# Fitting a minibinder to a DUF3848 protein

The starting design is a 71-residue minibinder that lays two helices and a loop against a DUF3848 domain-containing protein from Bacillota.

Target sequence: MAVDYNDLLYEKAQKEYDDLIAELKELPSEQVIERAYEKVIKENILCILEDSQRDQKEAKALYLEKYPLDRAYQDWLKSDVSETAMLRDSIDDTAKDVVKERREKQRESR

Starting design: SAAEVRRALRALGAMHARRMQRYMQARDASAEEPLTPAERQATLDGVARFARQLLGAAVFFGLLSEDELNN

Modelled complex:
């Protein structure tokens, strides 16, 4: 009965992506073009998450984020990294940061 | 129009290409891990793939037809 947080993370990110697609389908063409970059990058992040075998603590931390796909995307925007290999590295770094933030939050409540 | 859509998508692809060029320049400046020829080619292939993904997104959302994609 072990929980695989990589699977849970992917499923949550997939729902988040589906919501983005639904949103884009309701927008005027001009606004969809502006969002095409976001769509493609998030699509690539989603593919990486699907193939991921990330550490369970790190996967859980990302899974617990409200919008894990958008968090990874926003962190990628802040870096000057290449597409596939560096998106993977950026997601790993994001997961480590979220673990650290949640430990600080939990320490305050204990 | 299709021409306007393609022009906008080329601009986004160029923006992405500039980000990847800065990455390659930073790696070239690194004494510890300079960019290998294989890594450079993979990065360039990724830039080309990203441009195609943008066109694919445009077709997916009905901004271009498949006929308009080829010209």
């Amino acid at each position: 009965m072990a929980v695989d947080y990589n699977d849970l993370l992917y499923e949550k990110a997939q729902k988040e992506y589906d919501d983005l697609i639904a949103e884009l389908k309701e927008l005027p063409s001009e606004q969809v073009i502006e969002r095409a970059y976001e769509k493609v990058i998030k699509e690539n992040i989603l593919c990486i998450l699907e193939d991921s075998q990330r550490d369970q603590k790190e996967a859980k931390a990302l899974y617990l984020e409200k919008y894990p796909l958008d968090r990874a995307y926003q962190d990628w925007l802040k870096s000057d990294v290449s597409e596939t290999a560096m998106l993977r590295d950026s997601i790993d770094d994001t997961a480590k940061d979220v673990v650290k933030e949640r430990r600080e939050k939990q320490r305050e409540s204990r | 129009s299709a021409a306007e859509v393609r022009r906008a998508l080329r601009a986004l692809g160029a923006m992405h290409a500039r980000r990847m060029q800065r990455y390659m320049q930073a790696r070239d400046a690194s004494a510890e891990e300079p960019l290998t020829p294989a890594e450079r080619q993979a990065t360039l292939d990724g830039v080309a793939r990203f441009a195609r993904q943008l066109l694919g997104a445009a077709v997916f959302f009905g901004l271009l037809s498949e006929d308009e994609l080829n010209n």

Binder helix 1 lies across the target's Tyr37 and Trp76. Helix 2 follows the target's helical surface from Asn44 past Val40 to Ile21, and the loop meets target Ser29 and Ile33. Every structure and binding outcome here comes from computation rather than experiment. Each round mutates the baseline, the best binder so far.

## Helix 1 and its surroundings

Round 1 pairs M20H with G46N. Binder Met20 rests against target Ser82, while Gly46, in helix 2, grazes target Glu83. How does this variant compare with the baseline in affinity?

Prediction: It matches the baseline closely and is not kept. Neither new side chain can be placed reliably, so contacts cannot explain the tie.

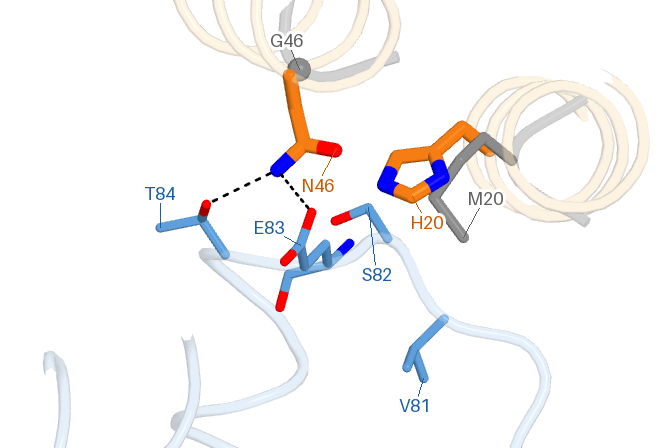
M20H and G46N, with old side chains gray, new ones orange, and target Val81, Ser82, Glu83 and Thr84 blue. Here and below, any dashes link polar atoms that lie close in one sampled model; the discussion ignores those that don't recur across predictions.

Round 2 makes H16T in helix 1, where His16 nestles against the target's Tyr37 and Trp76. Does this reduce affinity?

Prediction: Yes, affinity seems to decrease. Threonine's placement is uncertain, but it may be too short to reach those rings.

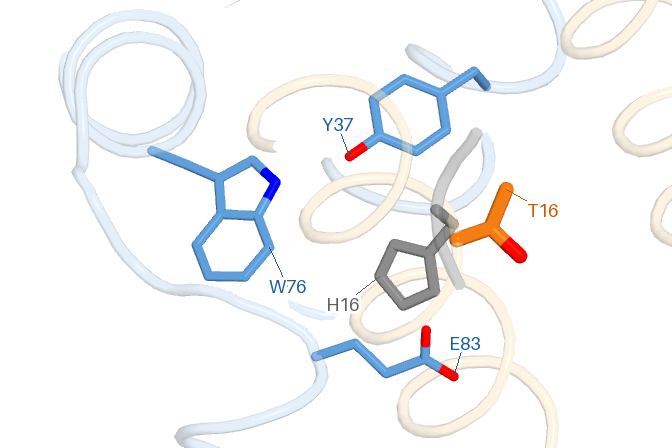
H16T with target Tyr37, Trp76 and Glu83.

Round 3 tries A8Y in helix 1, where Ala8 only brushes target Ile33. Would the variant bind better or worse?

Prediction: Worse than the baseline. The model leaves tyrosine's position unsettled; its rigid ring may fit poorly here.

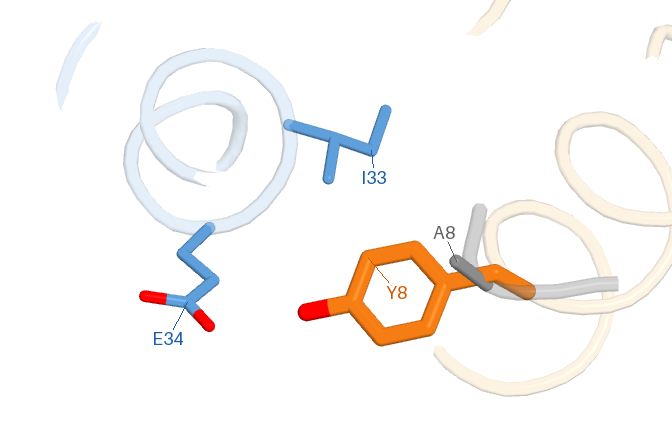
A8Y with target Ile33 and Glu34.

Round 4 combines Y23T and L63F. Tyr23, in helix 1, touches target Met86, and Leu63, in the loop, meets target Ser29 and Ile33. Is binding weaker or stronger?

Prediction: Weaker. Neither replacement has a dependable modelled position, and either could be responsible.

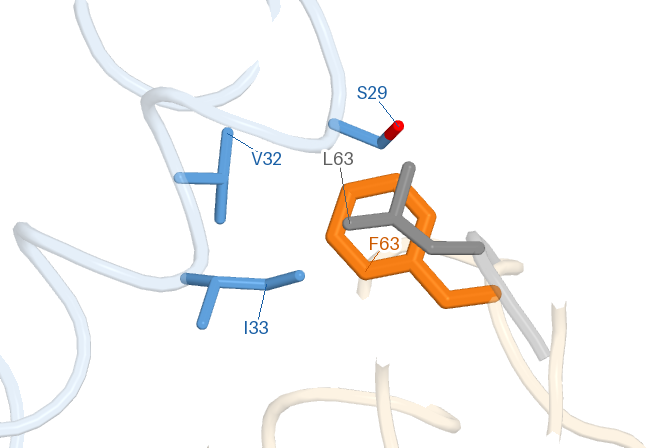
L63F with target Ser29, Val32 and Ile33.

## Helix 2 and the loop

Round 5 introduces A57E in helix 2, where Ala57 lies against target Lys39. In what direction, if any, does binding move?

Prediction: Downward. Despite the nearby lysine, glutamate finds no clear placement. The site may be too enclosed for a long, charged side chain.

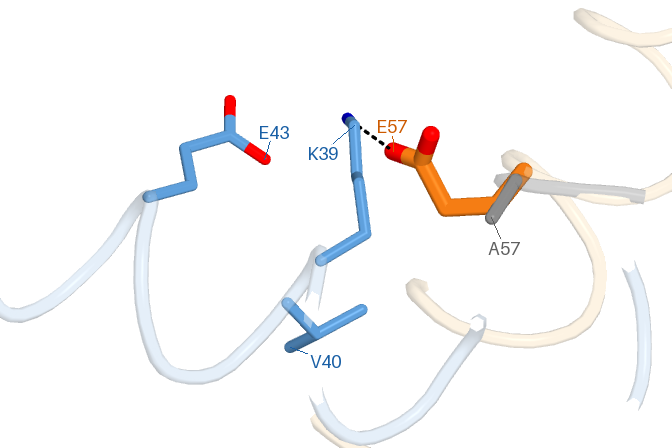
A57E with target Lys39, Val40 and Glu43.

Round 6 makes A57V, replacing the same alanine beside target Lys39. How does its affinity compare with the baseline's?

Prediction: It far outperforms the baseline and is carried forward. Val57 sits against target Ala36. Elsewhere, binder His16 gains a hydrogen bond to target Tyr37, and binder Phe60 leaves target Lys25. Compact, nonpolar valine probably fills space that alanine leaves empty, without the cost of burying a charge.

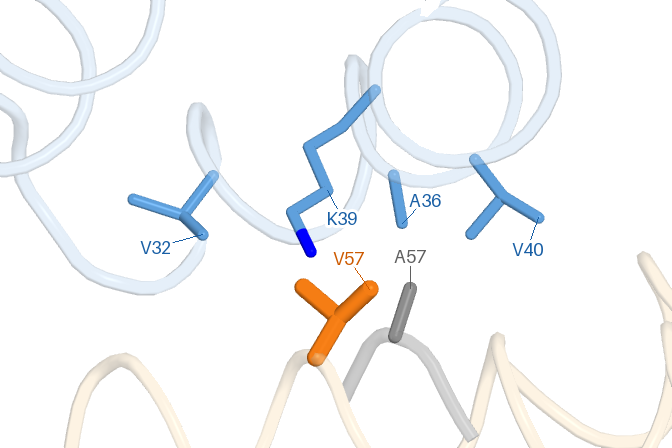
A57V with target Val32, Ala36, Lys39 and Val40.

Round 7 tests Q53N in helix 2. Gln53 leans on target Val40 and hydrogen-bonds to target Asn44. Does the mutation reduce affinity?

Prediction: Yes, it seems to. Asn53 still touches Val40 but loses the hydrogen bond, while binder Tyr23 picks up target Val81. One carbon shorter, asparagine probably cannot bring its amide to Asn44.

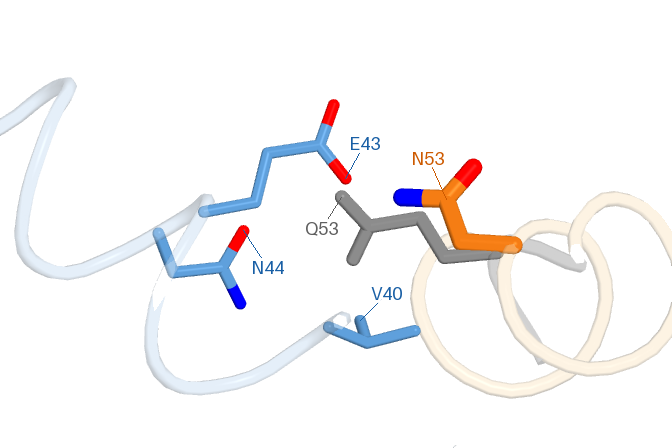
Q53N with target Val40, Glu43 and Asn44.

Round 8 joins F61L and L63M. Phe61, in helix 2, sits among target Leu24, Lys25, Val32 and Lys39; the loop's Leu63 covers target Ser29, Val32 and Ile33. Would this variant bind better or worse?

Prediction: Far worse. Leu61 shifts onto Leu63's former partners, Met63 only skims Ser29, and binder Phe60 moves against Leu24, Lys25 and Val32. In helix 1, His16 loses target Tyr37, and Arg19 stops packing against target Trp76. The whole binder may sit differently, though neither mutation can be blamed alone.

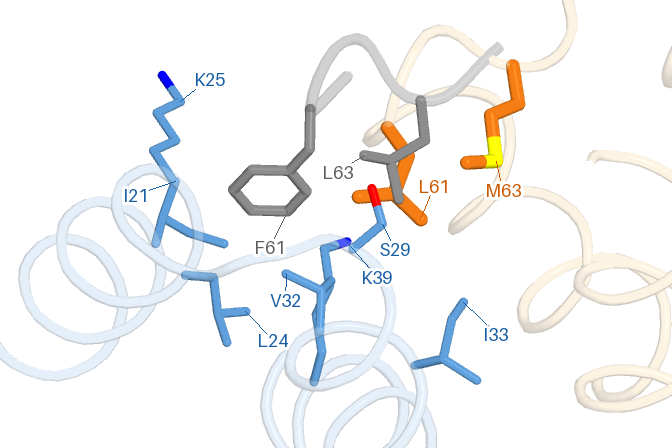
F61L and L63M with target Ile21, Leu24, Lys25, Ser29, Val32, Ile33 and Lys39.

## The edges of the interface

Round 9 couples A8R in helix 1 with F60E in helix 2. Ala8 hardly reaches target Ile33, and Phe60 contacts target Ile21. Is binding weaker or stronger?

Prediction: Stronger, and both mutations join the baseline. Arg8 forms a salt bridge with target Glu30 and lies along Ile33, while Glu60 pairs with target Lys39. Complementary charges plausibly explain the gain, but each mutation's share is unknown.

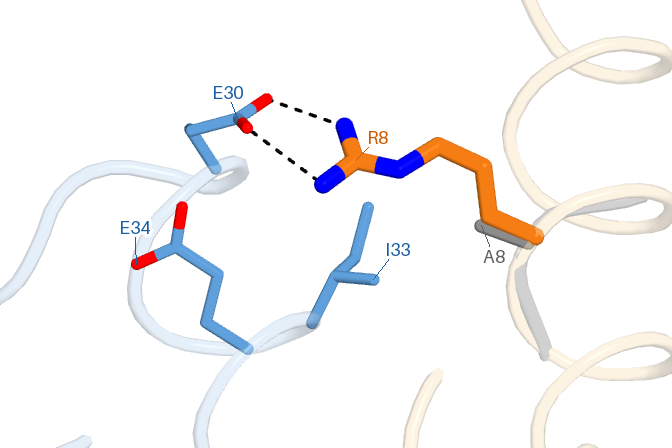
A8R with target Glu30, Ile33 and Glu34.

Round 10 makes V59D in helix 2, where Val59 has no lasting contact with the target. Which way, if any, does binding move?

Prediction: It stays about level, and the baseline stands. Asp59 also lacks a steady partner, probably because it faces away from the target. Binder Leu63 loses touch with target Ile33 at little apparent cost.

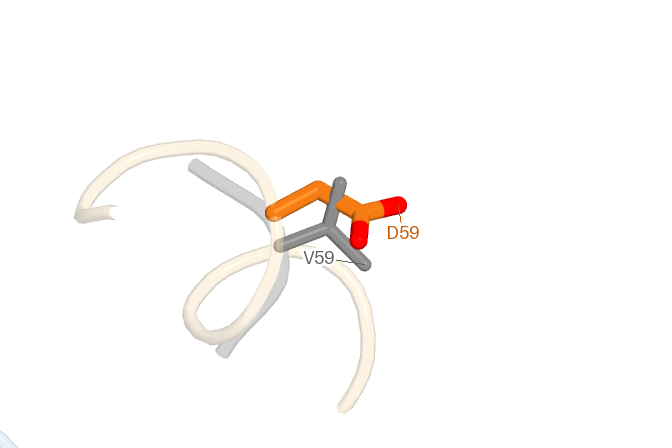
V59D, with no target residue close enough to draw.

## Around the target's Tyr37 and Val40

Round 11 tries H16V in helix 1. His16 now hydrogen-bonds to target Tyr37 while lying against it and target Trp76. How does the variant's affinity compare?

Prediction: It falls far short of the baseline. Val16 makes no stable target contact. Together with H16T, this suggests that short, branched side chains cannot replace histidine's ring.

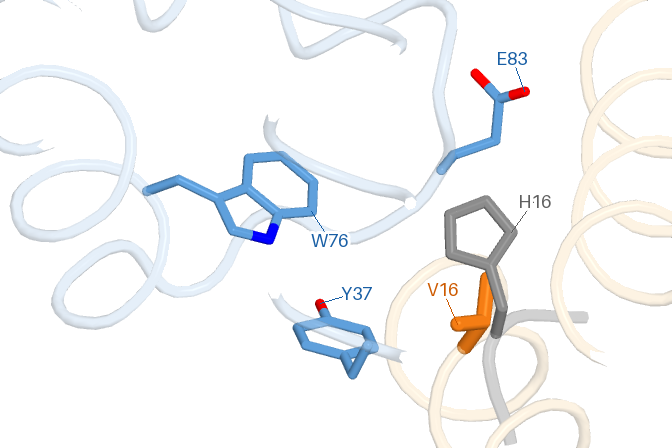
H16V with target Tyr37, Trp76 and Glu83.

Round 12 combines R8M and Q53Y. Binder Arg8 pairs with target Glu30 and touches Ile33; binder Gln53 meets target Val40 and hydrogen-bonds to Asn44. Do these mutations reduce affinity?

Prediction: Yes, it seems to drop sharply. Neither new side chain is placed with confidence. Methionine cannot form a salt bridge and tyrosine may crowd glutamine's site, but their effects cannot be separated.

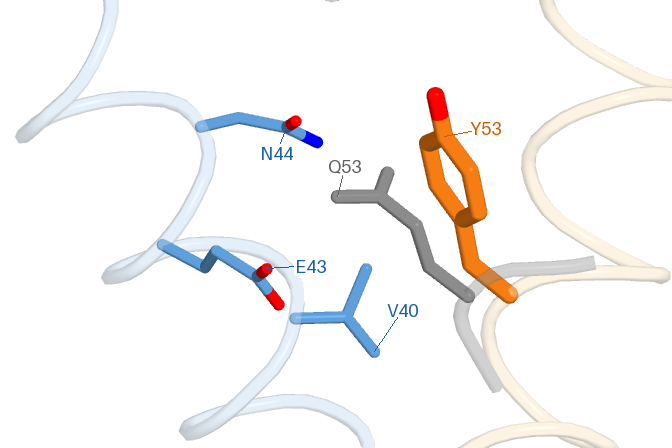
Q53Y with target Val40, Glu43 and Asn44.

Round 13 introduces F50V in helix 2, where Phe50 spans target Tyr37, Val40 and Ile41. Would the variant bind better or worse?

Prediction: Better, and it becomes the baseline. Val50 touches only Val40, so contacts alone do not explain the gain. Perhaps the smaller side chain lets its neighbours settle more comfortably.

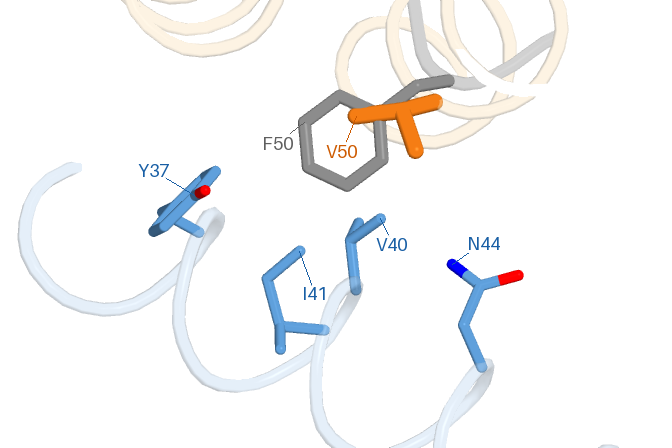
F50V with target Tyr37, Val40, Ile41 and Asn44.

## Near the target's Met86 and Asn44

Round 14 makes R22F in helix 1, where Arg22 has no consistent target partner. Is binding weaker or stronger?

Prediction: Neither, so Arg22 stays. Phe22 reaches target Glu83 and Met86, but this patch may be too exposed or mobile to reward extra packing.

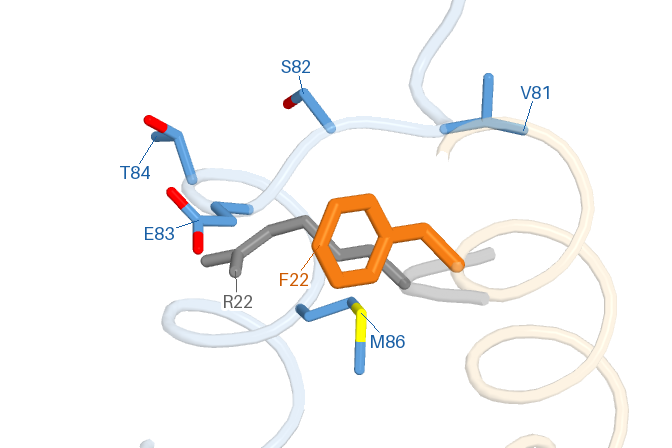
R22F with target Val81, Ser82, Glu83, Thr84 and Met86.

Round 15 tests R49V in helix 2. Arg49, which began beside target Glu83 and Thr84, now hydrogen-bonds to target Asn44. In what direction, if any, does binding move?

Prediction: It holds about steady, and the mutation is set aside. Val49 has no persistent target contact, suggesting that arginine's hydrogen bond adds little.

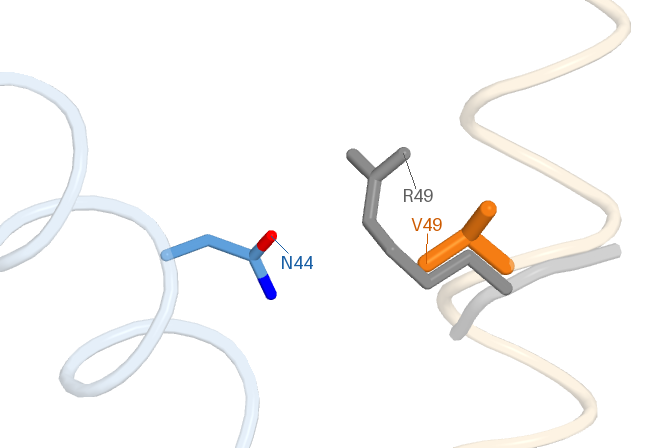
R49V with target Asn44.

Round 16 tries Y23F in helix 1, where Tyr23 rests on target Met86. How does this variant compare in affinity?

Prediction: It matches the baseline closely, and Tyr23 remains. Phe23 merely grazes target Val81, so neither the hydroxyl nor the Met86 contact appears essential.

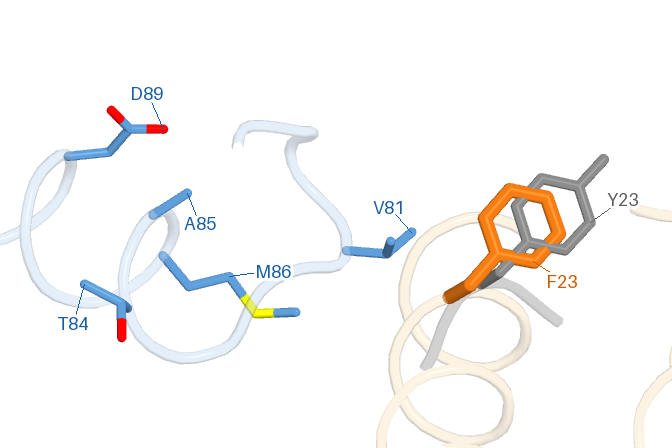
Y23F with target Val81, Thr84, Ala85, Met86 and Asp89.

## The whole interface

The best design overall carries A8R, F50V, A57V and F60E. It is predicted to bind far better than the start, through a confidently modelled interface.

Final design: SAAEVRRRLRALGAMHARRMQRYMQARDASAEEPLTPAERQATLDGVARVARQLLGVAVEFGLLSEDELNN

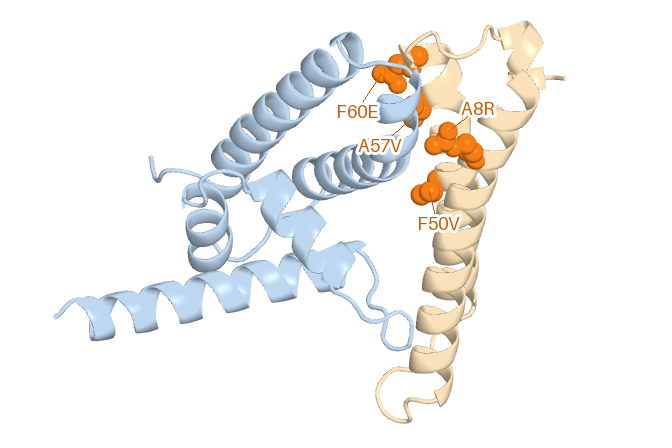
The final complex, with the target pale blue, the binder pale orange, and side chains that differ from the start as orange spheres.

The predictions favor compact nonpolar side chains along binder helix 2, with Val50, Leu54 and Val57 covering target Ala36 and Val40. Binder position 53 does best with an amide long enough to reach target Asn44, and position 16 with histidine against target Tyr37 and Trp76. Binder Phe61 and Leu63 are best kept together around target Val32. At the edges, binder Arg8 and Glu60 are favored as a pair, opposite target Glu30 and Lys39.

Binder positions 22, 49 and 59 appear tolerant of the mutations tried, and position 23 accepts phenylalanine. The predictions argue against short, branched residues at 16, tyrosine at 8, a shorter amide at 53 and glutamate at 57.